The site on this PBECR4 domain-containing protein poses a mixed chemical problem: a binder must pair with an exposed strand edge, cover its aromatic and aliphatic side chains, and accommodate a neighbouring histidine-rich surface. All structures and outcomes here come from a prediction model's assessment of each interface, not from measurement.

Target sequence: MEINCYADINFKALLDDYRHHFSGKLLIVETNYKALAEFSIVFNEKDLPHLMGWDKIMGKKKSAEFICGLIDKNQLTLESSKKHSRFNEAKKRMLNYNFIHDCFLHNTQNVCVMTKSMKPNPLNLDIVFYREGKREAVVLGLRKDLKSGLYVPTTLHNKNINCEYNRRARTKVNKTYWKL

Starting 68-residue minibinder: MIKIKVKDFELMVDDNKNLYISQITDDKEILKKMYKIMEEAKKKLKEGKDPEKVLEEAMKEIKKVLGV

Predicted complex (target, then binder):
Amino acid sequence: MEINCYADINFKALLDDYRHHFSGKLLIVETNYKALAEFSIVFNEKDLPHLMGWDKIMGKKKSAEFICGLIDKNQLTLESSKKHSRFNEAKKRMLNYNFIHDCFLHNTQNVCVMTKSMKPNPLNLDIVFYREGKREAVVLGLRKDLKSGLYVPTTLHNKNINCEYNRRARTKVNKTYWKL
Amino acid sequence: MIKIKVKDFELMVDDNKNLYISQITDDKEILKKMYKIMEEAKKKLKEGKDPEKVLEEAMKEIKKVLGV
């Protein structure tokens, strides 16, 4: 599914796309960085409300499962959300949804940066994929789950161009492998 | 760990007989067929069949589904 403009946004279709391509799967990433030559990403649909900003519309006390349930019932939609004061934050994230496909399905975004040691690192991100456009960069942040050692897609947001990640050494993704 | 590569596609099996593929597709119907092929290959590996031959057969079936 491609989201190229506001008219393409459908919450149910977006959730179902993530379920079909990502949720429940593991991706092994091989890189040219010796200290992290290989890492694994795990995907779960419960990460999507925060990635898409649906939690900002619903408020912090609503679980990801509850939010996804409302989407499944067509009770949380573009139309029901468009007047919410934080709608534009969620809209911006959903317009960036294709970046997740670019990173992990199409492999057209194959450069990332290691961010764990950054100061400041207010989002506590361990790895970042980012791409600069004309006015803004789109940023997909991953956190390492310390218990499993697996990386989890955690944030999808925008930054102004010339962001702090430009100063980090580039890590090239050489290959990826999907565990099906 | 055993790998087999044809053009842009690579299959890999680890020491625990888990099966991996280097690319998947946006086409949901093609993806379902690929899952089925991978599950059959995984079953053959657990039955103790030759990993290289299992991967070669799976790749042949994946190429048919992709039209390559």

In the starting design, the first incumbent, binder Ile21 pairs its backbone with target Trp178. Binder Glu10, Met12, Tyr20 and Ser22 surround target Tyr177, while the binder's first helix reaches target His20, Lys25 and Leu180.

## Candidate 1

E10L+N18D is predicted to weaken binding, and the model cannot place the binder reliably. Leucine in the binder's second strand cannot reproduce Glu10's salt bridge to target Lys175 or its hydrogen bond to Tyr177. Replacing binder Asn18, which lay against target Lys179, may also contribute.

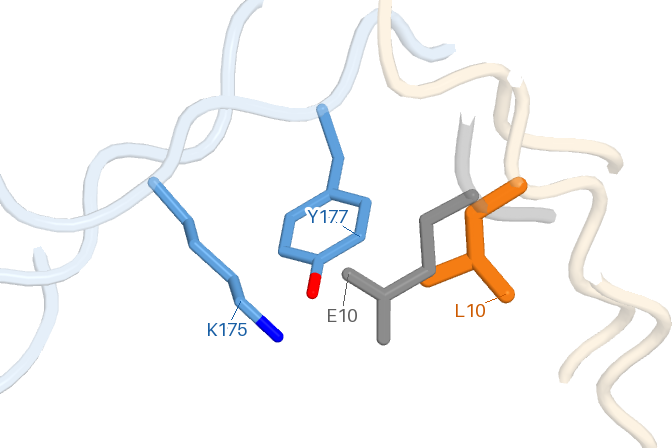
E10L is shown with the old side chain gray, the new one orange, and target Lys175 and Tyr177 blue. These views use one predicted model apiece and draw its polar contacts as dashes; the discussion ignores those that don't recur across predictions.

## Candidate 2

M12I+D26S leaves predicted binding essentially unchanged, so the incumbent stays. Binder Ile12 rests on target Tyr177 as methionine did. Loop residue Ser26 gains a backbone hydrogen bond to target His21, but binder Glu10 loses its packing against Tyr177, possibly cancelling the gain.

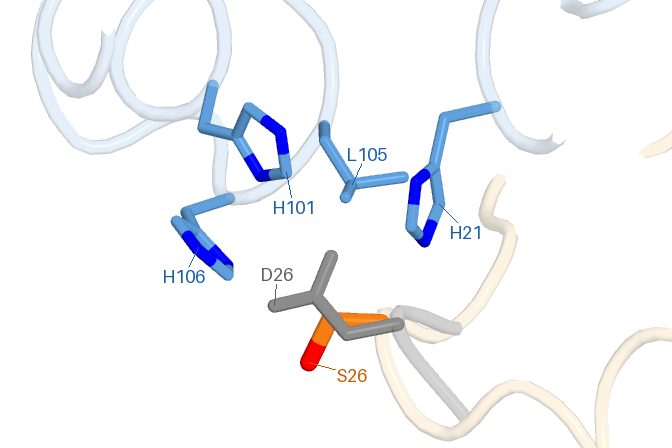
D26S is shown with target His21, His101, Leu105 and His106.

## Candidate 3

M12I+Y20V+Q23Y is predicted to destabilize the complex, leaving its geometry uncertain. Tyr20, in the binder's third strand, had spanned target Ile28, Tyr177, Trp178 and Lys179. Valine's shorter reach is a plausible cause, since M12I appeared tolerable and binder Gln23 only grazed the target, but it is not tested alone.

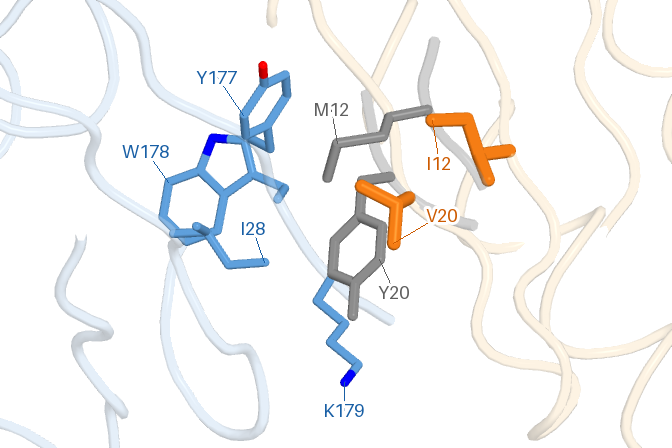
Y20V+M12I is shown with target Ile28, Tyr177, Trp178 and Lys179.

## Candidate 4

E10L+L19M+L31V is less likely to bind, by the model, and no dependable arrangement emerges. Binder Leu19 and Leu31 had only marginal contacts, so suspicion falls again on losing the Glu10 carboxylate beside target Lys175 and Tyr177.

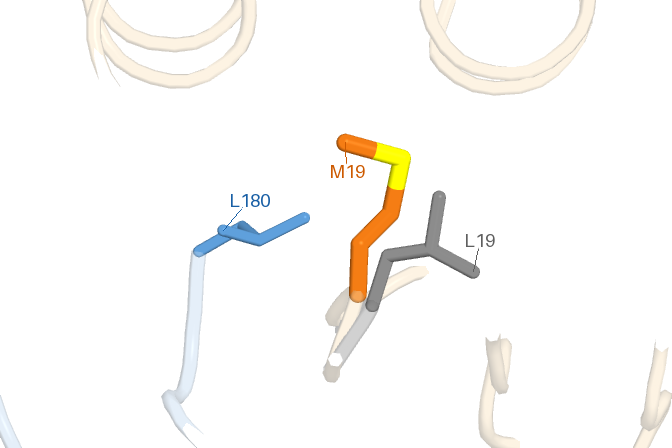
L19M is shown with target Leu180.

## Candidate 5

With I21K+K28Y, predicted binding is weaker, and the binder's placement is unresolved. Lysine brings a charge to where binder Ile21 met hydrophobic target Leu180, probably a poor match. The helix change also replaces binder Lys28, which lay against target His20.

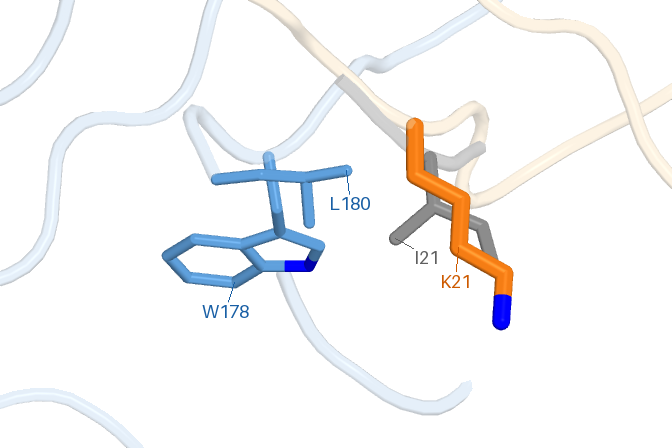
I21K is shown with target Trp178 and Leu180.

## Candidate 6

The modelled interface deteriorates with E10L+L19W, and its contacts cannot be assigned. Tryptophan may crowd the binder's third strand near target Leu180. However, every candidate containing E10L has fared worse, suggesting that the lost glutamate matters.

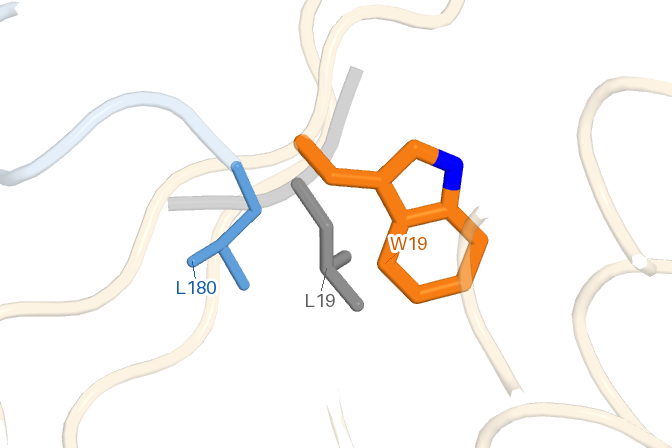
L19W is shown with target Leu180.

## Candidate 7

Q23K+E39S is predicted to strengthen binding and becomes the incumbent. Binder Gln23, in the loop, only brushed target Asn107 and Trp178, as helical Glu39 did Leu180. Neither replacement holds a persistent contact. Binder Asp26 now settles against target His21, but the contacts do not clearly explain the gain.

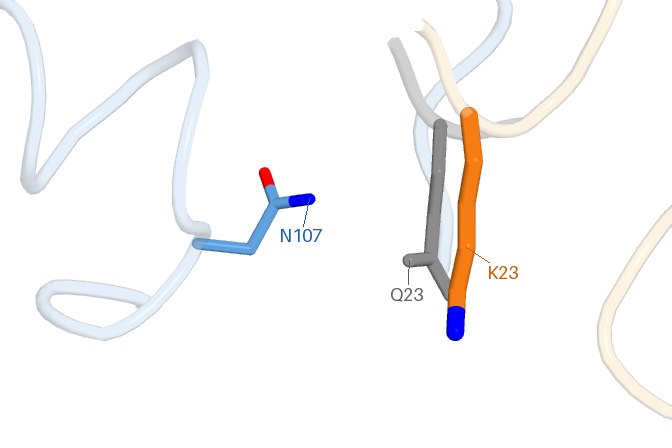
Q23K is shown with target Asn107.

## Candidate 8

I24M+D26S is predicted to weaken binding. In the binder's loop, Ile24 touched target Leu105, Trp178 and Leu180, whereas methionine keeps only Trp178. Ser26 gives up aspartate's backbone hydrogen bond to target His20 and its packing against His21. Binder Tyr35 also leaves Leu180, and new backbone pairing there by binder Leu19 apparently cannot compensate.

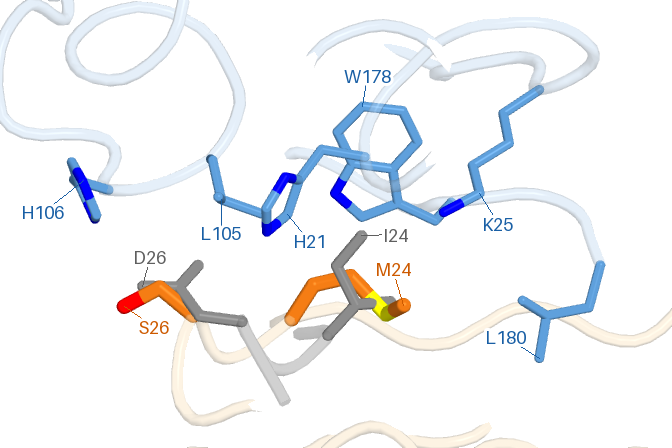
I24M+D26S is shown with target His21, Leu105, Trp178 and Leu180.

## Candidate 9

Y20F+D27E+Y35H is predicted to destabilize the complex severely, and no reliable binding mode remains. The binder loses Tyr20's hydroxyl over the target strand and takes a smaller, more polar ring beside target Leu180. Either could matter more than lengthening binder Asp27, which scarcely reached target His20.

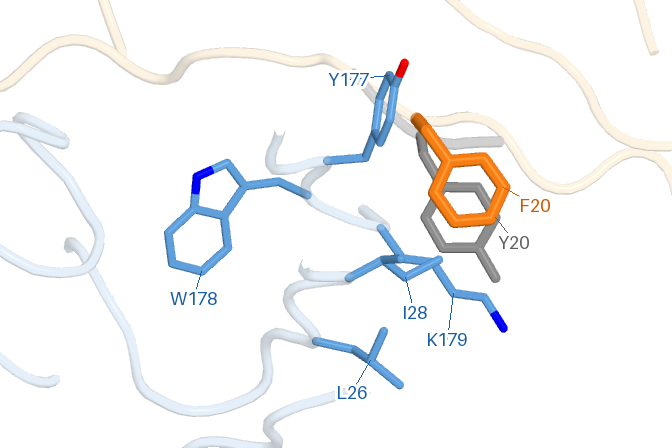
Y20F is shown with target Ile28, Tyr177, Trp178 and Lys179.

## Candidate 10

Predicted binding is weaker with K3R+I24M. In the binder's first strand, Arg3 keeps lysine's hydrogen bond to target Tyr177 but trades a salt bridge with target Glu30 for potentially repulsive proximity to Lys175. Binder Met24 loses target Leu180. These costs seem to outweigh new hydrogen bonds from binder Leu19 to Leu180 and binder Asp26 to target His106.

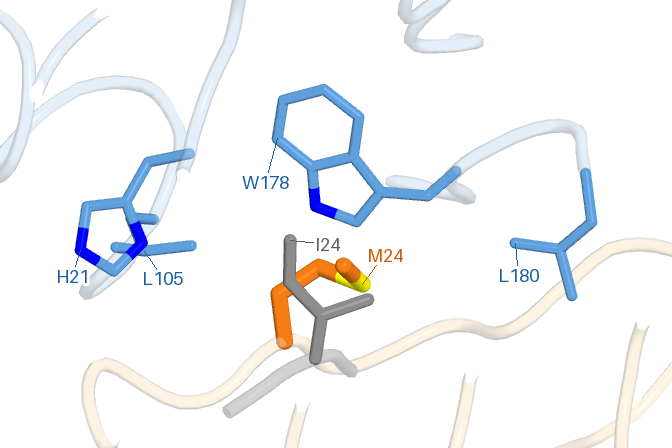
I24M is shown with target His21, Leu105, Trp178 and Leu180.

## Candidate 11

S22N is less likely to bind, by the model. Either loop residue lies against target Tyr177, so the cost appears indirect. Binder Lys3, Ile24 and Asp26 lose contacts with target Glu30, Leu180 and His21, respectively, although binder Tyr35 and Lys42 gain others.

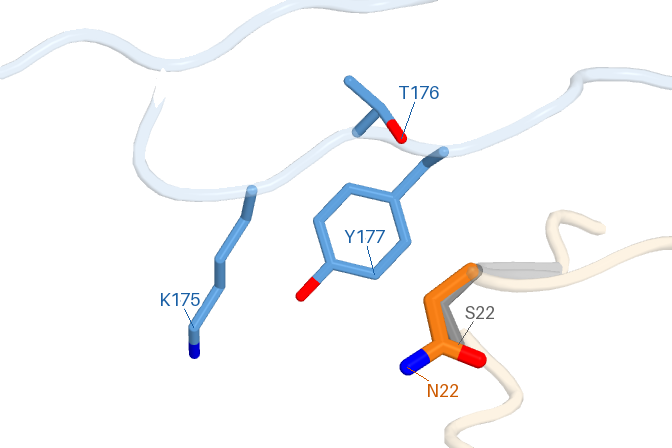
S22N is shown with target Lys175, Thr176 and Tyr177.

## Candidate 12

With M38L, the modelled interface deteriorates. Leucine in the binder's helix meets target Leu180 more fully than methionine did, and binder Leu19 and Lys42 gain hydrogen bonds there. Yet binder Ile24 loses target Leu105 and Leu180, and Asp26 loses its packing against target His21, suggesting a local gain at the loop's expense.

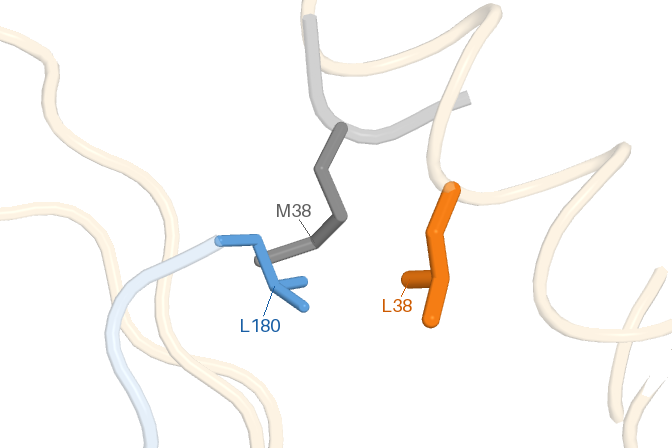
M38L is shown with target Leu180.

## Candidate 13

K3L+E10D+Y20F is predicted to weaken binding greatly, leaving no trustworthy placement. Leucine removes binder Lys3's salt bridge to target Glu30 and hydrogen bond to Tyr177, while the shorter Asp10 may struggle to reach target Lys175 and Tyr177. Y20F again accompanies a large loss, though its share is unknown.

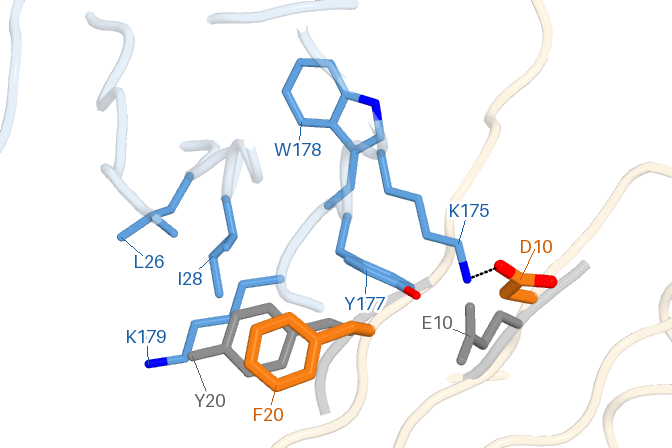
Y20F+E10D is shown with target Ile28, Lys175, Tyr177 and Lys179.

## Candidate 14

I24M+D26S+Y35W is predicted to stabilize the complex and becomes the incumbent. It differs from candidate 8 only by Y35W, so tryptophan earns the credit in this background. Binder Tyr35 touched target Leu180, whereas the larger indole also reaches target Lys25, perhaps seating the helix better. Binder Leu31 now meets target His21, to which Ser26 makes a backbone hydrogen bond. Binder Leu19 pairs with Leu180, while Met24 retains only target Trp178.

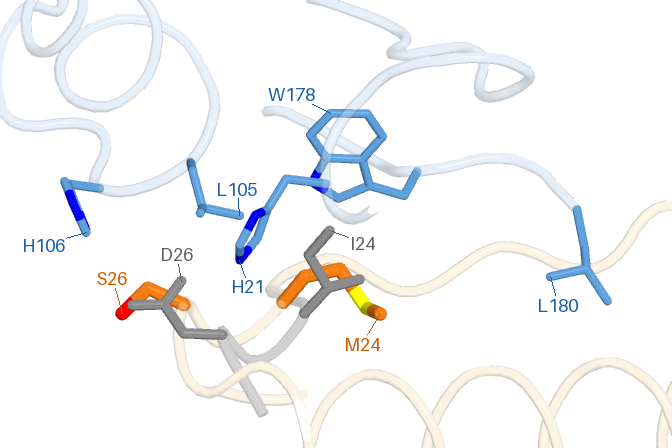
I24M+D26S is shown with target His21, Leu105, His106, Trp178 and Leu180.

## Candidate 15

Predicted binding is weaker with Y20M+I21F+K32R. Binder Met20 keeps target Lys179 but loses the ring's contacts with target Ile28 and Tyr177, and Arg32 only skims target His20, where lysine had rested. Binder Phe21 preserves backbone pairing and adds packing against target Trp178 and Leu180, apparently too little to compensate.

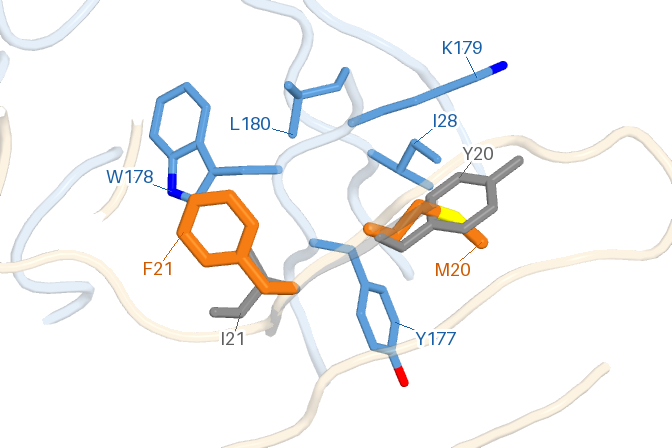
Y20M+I21F is shown with target Ile28 and Tyr177 through Leu180.

## Candidate 16

L31H is predicted to strengthen binding greatly and becomes the incumbent. Histidine in the binder's helix keeps leucine's contacts with target His20 and His21 and adds target Lys25. Binder Ser26 also gains hydrogen bonds to target His101 and His106. A flat, polar ring plausibly suits this surface better than leucine and helps position the loop.

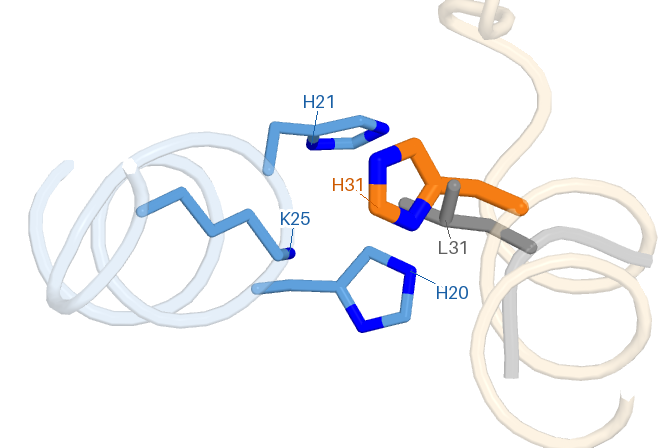
L31H is shown with target His20, His21 and Lys25.

## Candidate 17

The modelled interface deteriorates sharply with I21Y+M24L+W35Q. Binder Tyr21 adds packing against target Trp178 and Leu180, but Leu24 loses Trp178, and Gln35 largely abandons tryptophan's coverage of target Lys25, Trp178 and Leu180. Binder Ser26 loses its hydrogen bonds to target His21 and His101, suggesting that loop and helix loosen together.

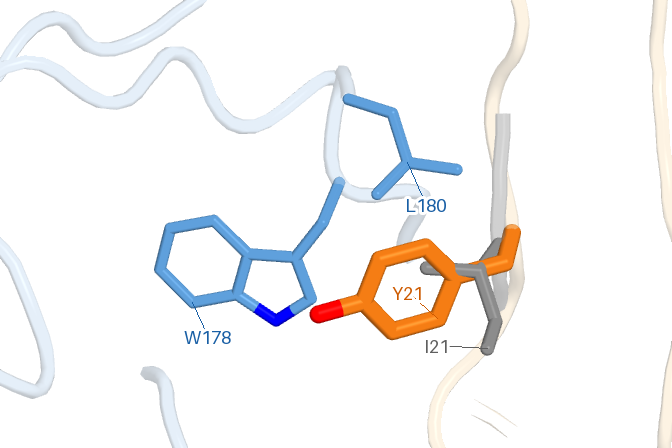
I21Y is shown with target Trp178 and Leu180.

## Candidate 18

L19F+I21N+M24D is far less likely to bind, by the model, which finds no convincing arrangement. Binder Leu19 and Ile21 had paired with the backbones of target Leu180 and Trp178. Asparagine favors strands less than isoleucine, phenylalanine adds bulk, and aspartate puts a charge where binder Met24 covered Trp178; any could contribute.

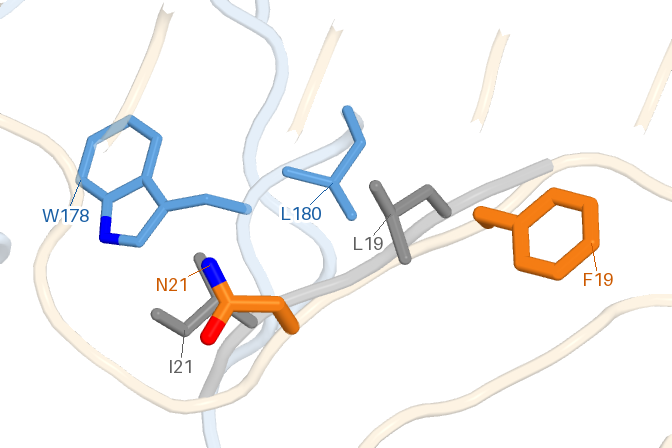
L19F+I21N is shown with target Trp178 and Leu180.

## What the predictions favor

The best design is candidate 16, carrying Q23K+I24M+D26S+L31H+Y35W+E39S. Its interface is confidently modelled, and its predicted binding is much stronger than the starting design's.

Final sequence: MIKIKVKDFELMVDDNKNLYISKMTSDKEIHKKMWKIMSEAKKKLKEGKDPEKVLEEAMKEIKKVLGV

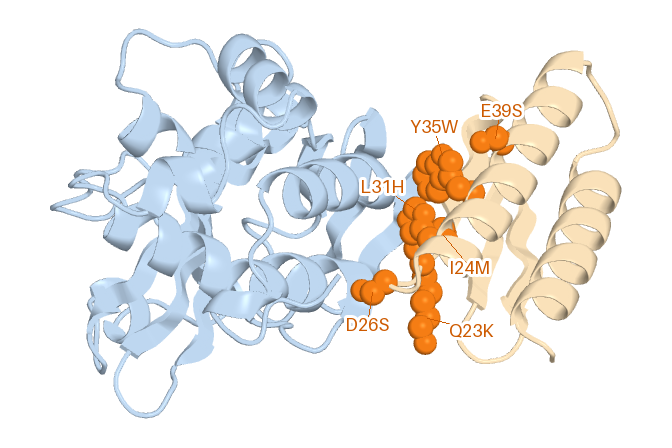
The final complex is shown with the target pale blue, the binder pale orange and side chains that differ from the start as orange spheres.

The predictions favor a binder strand whose hydrophobic Leu19 and Ile21 pair through their backbones with target Leu180 and Trp178. Alongside, they favor tyrosine at binder position 20, covering target Ile28, Tyr177 and Lys179, and glutamate at position 10, hydrogen bonding to Tyr177, although these preferences rest on combined changes. The clearest evidence concerns the binder's helix: histidine at position 31 against target His20, His21 and Lys25, and tryptophan at 35 spanning target Lys25, Trp178 and Leu180. With those present, binder Ser26 hydrogen bonds to the target's histidines.

On the binder, the predictions argue against removing the glutamate at 10 or the tyrosine at 20, placing charged or small polar residues at 21, and shrinking 35. They also disfavor S22N and M38L, which add contacts around the helix while costing the loop some of its own.